Mutations of a minibinder against a Sphingobacterium heme oxygenase

The site on this biliverdin-producing heme oxygenase posed a problem of mixed chemistry. Its largely helical surface placed aromatic and aliphatic side chains among lysines and carboxylates, so a binder had to cover nonpolar patches while accommodating charges of both signs. All structures and binding effects were predictions, obtained by evaluating modelled interfaces rather than by measurement.

Target sequence: MNNQILKQQTQGFHDKIEQIMHADLLFKNRFTREHYKQLITHSYRYITAVLPKVKDDWKDLSKLLLQKQQALLVDLKHLHVEEVSSSLAINATSSYYKLGMIYIVLGAMLGNKMILNKLKQYPEFEGYPFAYLSEHQEQLSSLWKDFQTLINSLDSGQLQEVIRGAKDGYLLFGQQ

Starting binder, 63 residues: RLRQSDFTEEDIRLMIESWREFFEGRGSDEFKRLVDEVEANISSPSVEELIFEVYYLIFNNAQ

This is the structural model for those sequences.
């Protein structure tokens, strides 16, 4: 219902992110350290920019984002990335617009688990912490279902704000 | 060390639901058959390879 509408209306933006991040190379065994670094860096910049804007509206979801941000710092340290500045401009207007910006992070959890399991097959990534891709893996199904329940509870005006925030979130994630 | 895959049956059912919902009316016969095969093997250790085949098809047919 609302989740189908949200997914359908944001899919084009999501497909562009997959293209920018070279998702097709993952299953051809051609995903590189630089592609992985790009994934971690883009994810860190996005979450770092979004977190202060959403934490007062969405406290519990913001705790999840903070945990993912800390996981990304572990990965950045392993990749020897000393400084990752976040300059993404966010002008969030409503709580449901902000929820849309959170959607692109939490909506990626199932895909992140797939990416993690595939990258574990790559000899070049042996010994990597994979902290971000592993974060919340054991709670994945309950977190995903809880988020879907939240989205399905929204009225049409609230849903349209979520869609607008998700589209802008995908654009901001890809700008980097 | 005990398993190669961390996909629970619950995770896999969420994947199947997502794939069928997104590709409703649009999936190839190969895609539909492969998703059915994932569901039929949901408890098998081999299900991870089938899941990767679905994603390979998704990512390479999008281009």
């Amino acid at each position: 219902m609302n989740n189908q509408i949200l997914k359908q209306q944001t899919q084009g933006f999501h497909d562009k992110i997959e293209q920018i991040m070279h998702a097709d190379l993952l299953f051809k065994n051609r995903f590189t350290r630089e592609h992985y670094k790009q994934l971690i860096t883009h994810s860190y910049r996005y979450i770092t920019a979004v977190l202060p804007k959403v934490k007062d509206d969405w406290k519990d979801l913001s705790k999840l984002l903070l945990q993912k941000q800390q996981a990304l710092l572990v990965d950045l340290k392993h990749l020897h990335v000393e400084e990752v500045s976040s300059s993404l401009a966010i002008n969030a207007t409503s709580s449901y617009y902000k929820l849309g910006m959170i959607y692109i992070v939490l909506g990626a959890m199932l895909g992140n688990k797939m990416i993690l399991n595939k990258l574990k097959q790559y000899p070049e990534f042996e010994g990597y912490p994979f902290a971000y891709l592993s974060e919340h893996q054991e709670q994945l199904s309950s977190l995903w279902k809880d988020f879907q329940t939240l989205i399905n509870s929204l009225d049409s005006g609230q849903l349209q704000e979520v869609i607008r925030g998700a589209k802008d979130g995908y654009l901001l994630f890809g700008q980097q | 060390r005990l398993r190669q895959s961390d996909f629970t049956e619950e995770d896999i059912r969420l994947m199947i639901e997502s794939w069928r919902e997104f590709f409703e009316g649009r999936g190839s016969d190969e895609f539909k058959r492969l998703v059915d095969e994932v569901e039929a093997n949901i408890s098998s250790p081999s299900v991870e390879e089938l899941i990767f085949e679905v994603y390979y098809l998704i990512f390479n047919n999008a281009q």

Each mutant was made from, and compared with, the incumbent, meaning the best design up to that point.

1. Y55F removed the hydroxyl from a helix 3 tyrosine that rested against target F27 and M114. By the model's reckoning, the mutant was a weaker binder than the incumbent. It had no reliable bound pose. The tyrosine had shown no hydrogen bond to the target, so its contacts left the loss unexplained.

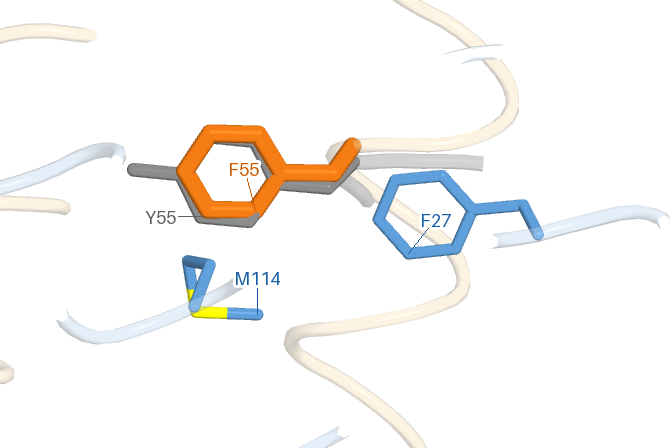
Y55F beside target F27 and M114, with the old side chain gray, the new one orange and target residues blue. Each close-up shows one of several predicted models, with close polar atoms joined by dashes; a bond that most other predictions lack is treated as absent in the text.

2. L14F enlarged a helix 1 leucine that lay against target S141, W144 and K145. With this mutation, predicted affinity slipped. The model could not place the binder with confidence, possibly because a rigid ring fitted poorly where the branched leucine had sat.

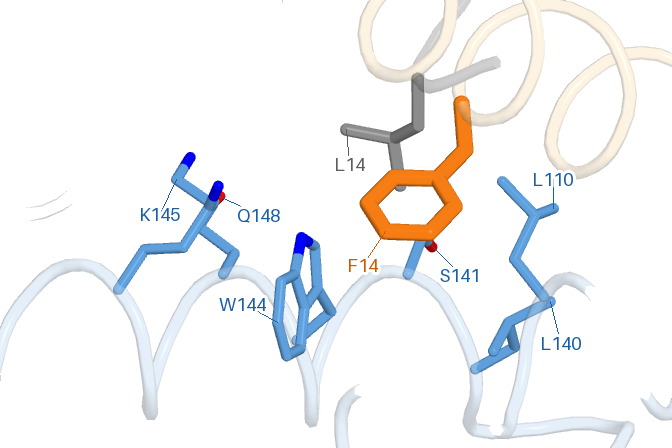
L14F with target L110, L140, S141, W144, K145 and Q148.

3. F7E put an acid in place of a loop phenylalanine that contacted target K113, M114 and N117. Against the incumbent, the mutant was predicted to bind more weakly. No dependable pose emerged. Any attraction to the lysine probably failed to repay the loss of nonpolar packing.

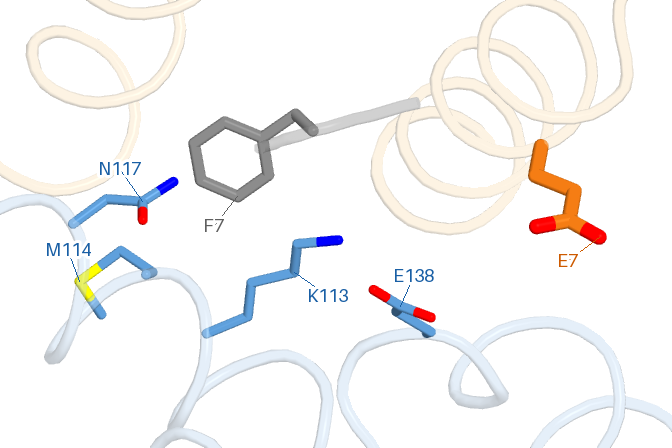
F7E overlaid on the earlier design's pose, with target K113, M114, N117 and E138.

4. E48I replaced a helix 3 glutamate that only grazed target N117 and Q121. The mutation was expected to weaken the complex. The binding mode became uncertain, which such marginal contacts did not readily explain.

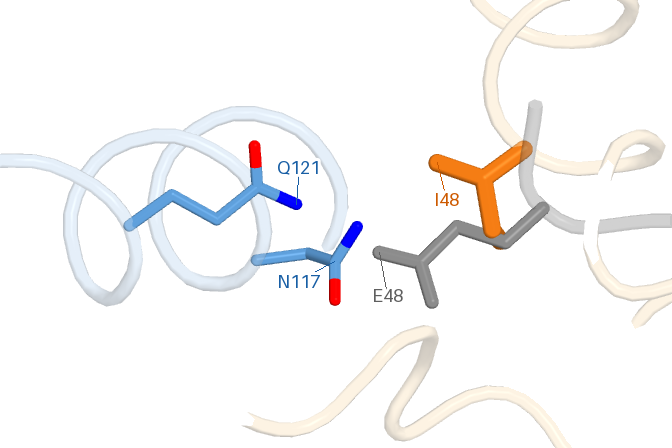
E48I near target N117 and Q121.

5. Y56D exchanged a helix 3 tyrosine lying on target F27 for a small acid. In the model, it improved binding, and the mutant became the incumbent. Aspartate still touched F27, so that contact did not require a ring. The charge may have suited nearby target K28, although no salt bridge appeared.

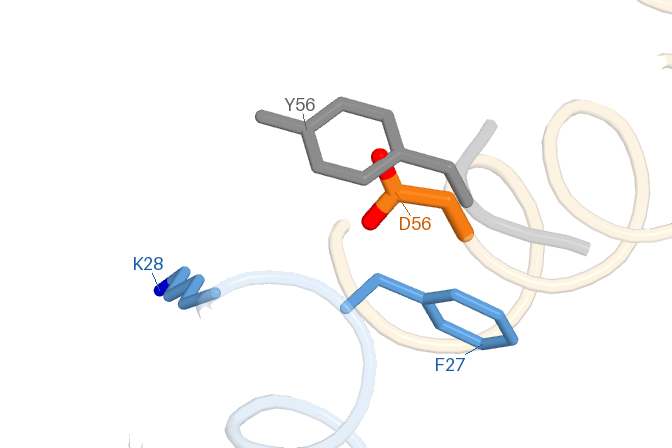
Y56D beside target F27 and K28.

6. E10L made a nonpolar residue of a helix 1 glutamate that sat against target S141. Predicted binding was greatly diminished. No convincing pose was found. The glutamate had paired with target K145 in the starting design, suggesting that these polar surroundings favored a carboxylate.

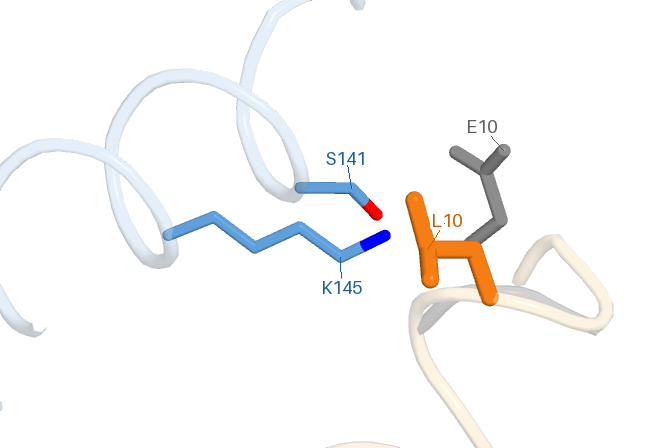
E10L overlaid on the earlier design's pose, with target S141 and K145.

7. F59L shrank a helix 3 phenylalanine that spanned target E18, A23, F27 and M114. The model judged this mutant a weaker binder than the incumbent. Leucine kept the other contacts but no longer reached M114, a plausible cause. Elsewhere, binder S5 gained packing and a hydrogen bond with target K120, while binder E24 lost its hydrogen bond to target Q4.

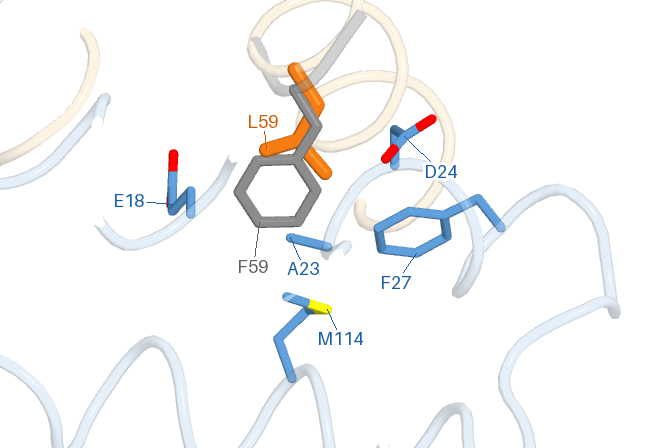
F59L with target E18, A23, D24, F27 and M114.

8. F7D placed a short acid at the loop position where phenylalanine met target K113, M114 and N117. Computed affinity fell sharply. The pose was again unresolved. Aspartate offers even less hydrocarbon than glutamate, consistent with a need for nonpolar surface here.

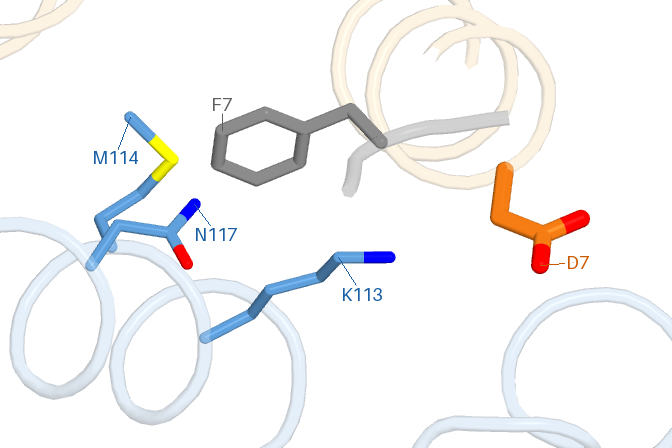
F7D beside target K113, M114 and N117.

9. E24S shortened a loop glutamate that hydrogen-bonded to target Q4. Mutant and incumbent were predicted to bind about equally, and the incumbent was kept. Serine made no lasting contact with the target, so this hydrogen bond appeared dispensable.

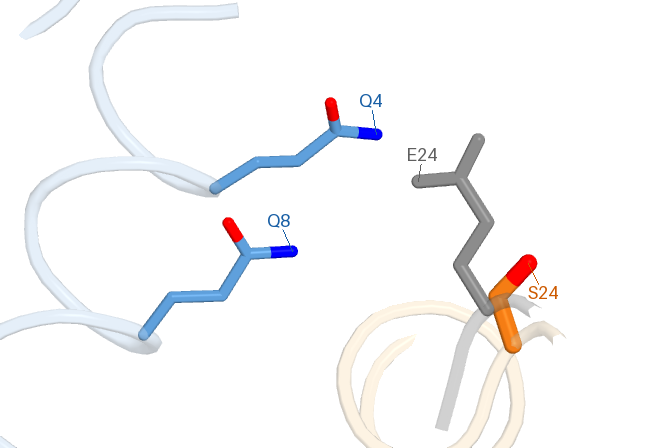
E24S near target Q4 and Q8.

10. F59A cut back to a methyl group the side chain that covered target E18, A23, F27 and M114. The mutation was expected to weaken the complex severely. The model settled on no clear pose. Alanine presumably left bare much of the surface that leucine had still partly covered.

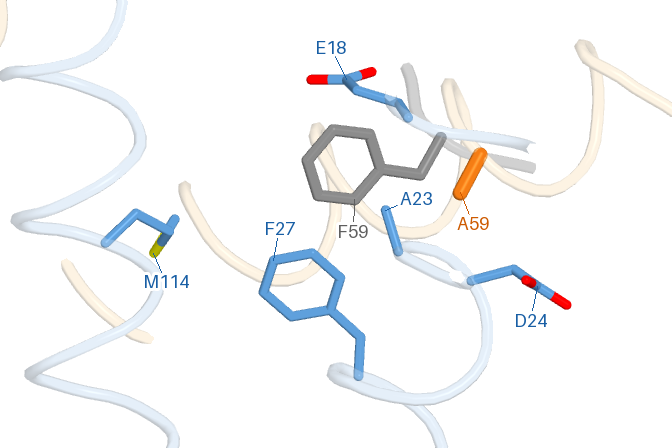
F59A with target E18, A23, D24, F27 and M114.

11. Y55H substituted a smaller, more polar ring for the tyrosine on target F27 and M114. It greatly impaired modelled binding. No trustworthy pose resulted. Imidazole may have matched these nonpolar partners poorly, but since phenylalanine had also fallen short, tyrosine's full length or its hydroxyl seemed to matter too.

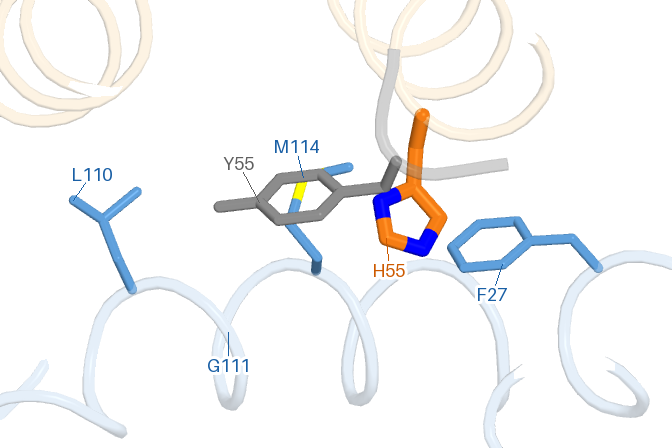
Y55H with target F27, L110, G111 and M114.

12. S18I replaced a helix 1 serine that was hydrogen-bonded to target K7, partly through backbone. Predicted binding was diminished. Isoleucine lay against target W144 instead, and the bonds to K7 disappeared, as did that between binder E24 and target Q4. The new nonpolar contact apparently did not compensate for releasing the lysine.

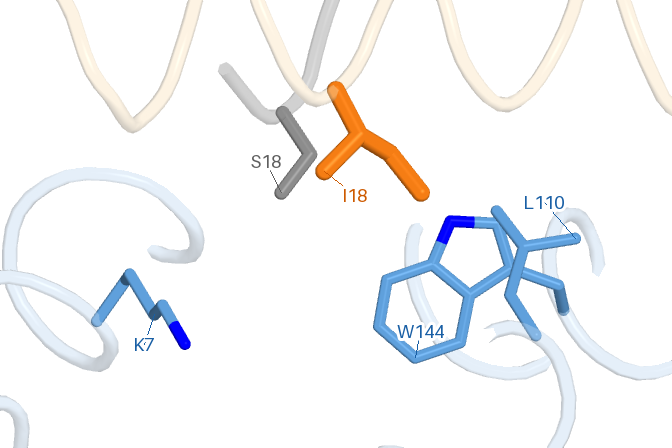
S18I with target K7, L110 and W144.

13. D11E lengthened a helix 1 aspartate that formed a salt bridge with target K113 and a hydrogen bond with target S141. By the model's estimate, the mutant was the stronger binder, and it became the incumbent, carrying Y56D with it. Glutamate gave up the S141 bond but kept the salt bridge and packed against target K113 and L140, so the extra methylene probably added useful contact. Binder S5 also met target K120, and binder A62 met target D15.

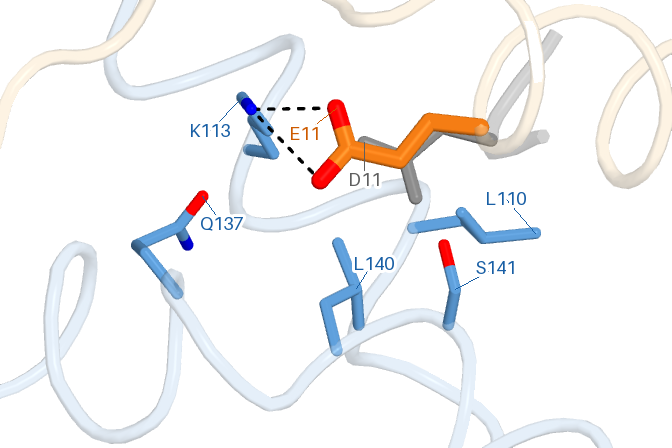
D11E with target L110, K113, Q137, L140 and S141.

14. F52W enlarged a helix 3 phenylalanine set among target F27, M114, N117 and K118. With the larger ring, predicted affinity dropped steeply. The binder had no well-defined placement, suggesting that indole was too bulky for this space.

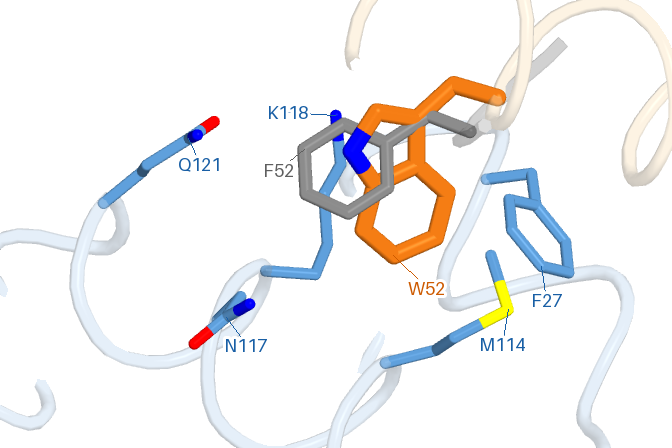
F52W with target F27, M114, N117, K118 and Q121.

15. F22R introduced a positive charge in helix 1, where phenylalanine had leaned on target K7 and Q11. Compared with the incumbent, the mutant was predicted to bind more tightly, and it took over that role. Arginine kept the Q11 contact and formed salt bridges with target D15 and E18, the likely source of the gain. Binder E21 now packed against target K7, while the hydrogen bonds from binder E21 and E24 to target Q4 were lost, along with the packing of binder S5 on target K120.

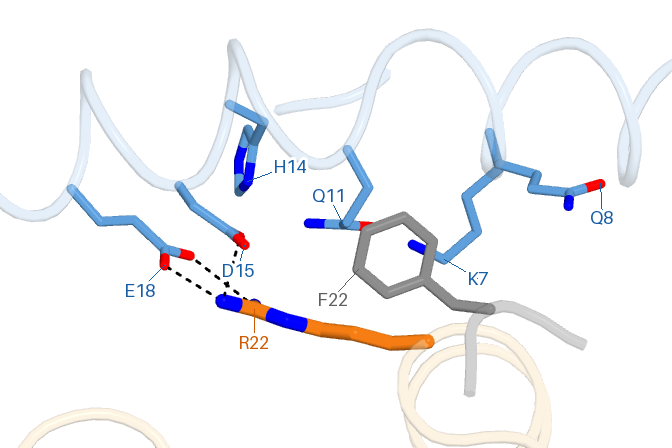
F22R with target K7, Q8, Q11, H14, D15 and E18.

16. L14Y placed a phenol ring where leucine touched target S141 and W144. The mutation was expected to weaken the complex. Tyrosine retained W144 but traded S141 for target L110. Binder F7 shifted from target N117 toward L110, and binder F59 reached target D24. Binder E11 and E21 lost their packing on target K113 and K7, respectively. As with L14F, an aromatic ring seemed to disturb the fit.

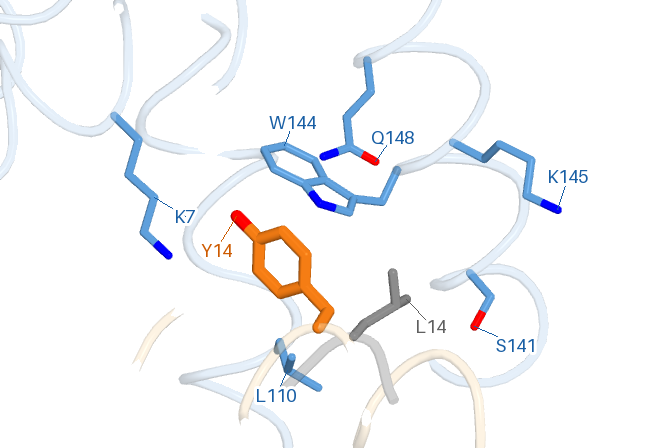
L14Y with target K7, L110, S141, W144, K145 and Q148.

17. F59D put a carboxylate in place of the ring lying across target E18, A23, F27 and M114. It severely impaired predicted binding. Aspartate lost that packing and sat close to target E18, probably adding charge repulsion to the cost of a smaller side chain.

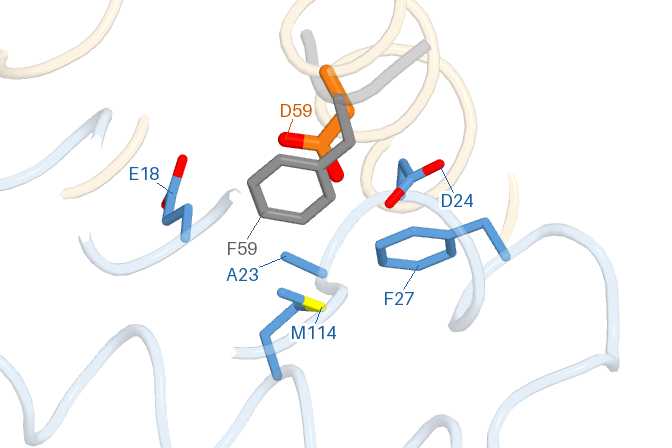
F59D with target E18, A23, D24, F27 and M114.

The best design overall combined Y56D, D11E and F22R. It was predicted to bind far better than the starting binder, and its interface was modelled with confidence.

Final binder: RLRQSDFTEEEIRLMIESWRERFEGRGSDEFKRLVDEVEANISSPSVEELIFEVYDLIFNNAQ

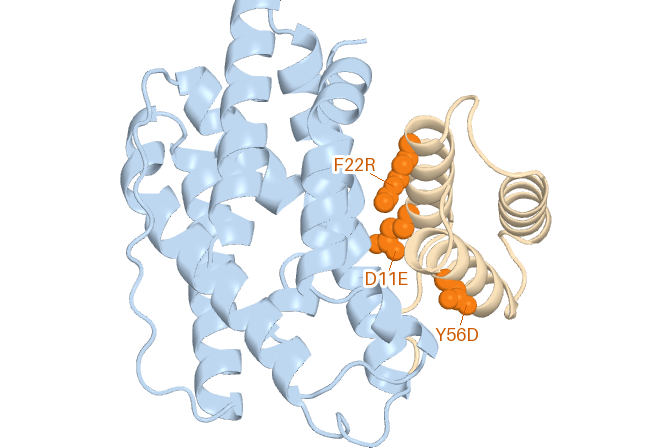
The final complex, with the target pale blue, the binder pale orange and side chains that differ from the start as orange spheres.

The predictions favored aromatic cover over the target patch around F27 and M114, supplied by binder F7, F52, Y55 and F59. They disfavored acids at binder position 7, tryptophan at 52, phenylalanine or histidine at 55, and smaller residues at 59, especially alanine and aspartate. Against target W144, binder position 14 did better with leucine than with either ring tested.

Around these contacts, the predictions favored polar side chains matched to the target in charge and reach: binder E10 by target K145, binder E11 by target K113, binder R22 by target D15 and E18, and binder S18 hydrogen-bonded to target K7. Aspartate was preferred to tyrosine at binder position 56, while position 24 tolerated serine. The changes to avoid, on these predictions, were stripping or crowding the aromatic cover, placing an acid beside target E18, and replacing binder E10, S18 or E48 with a branched hydrocarbon.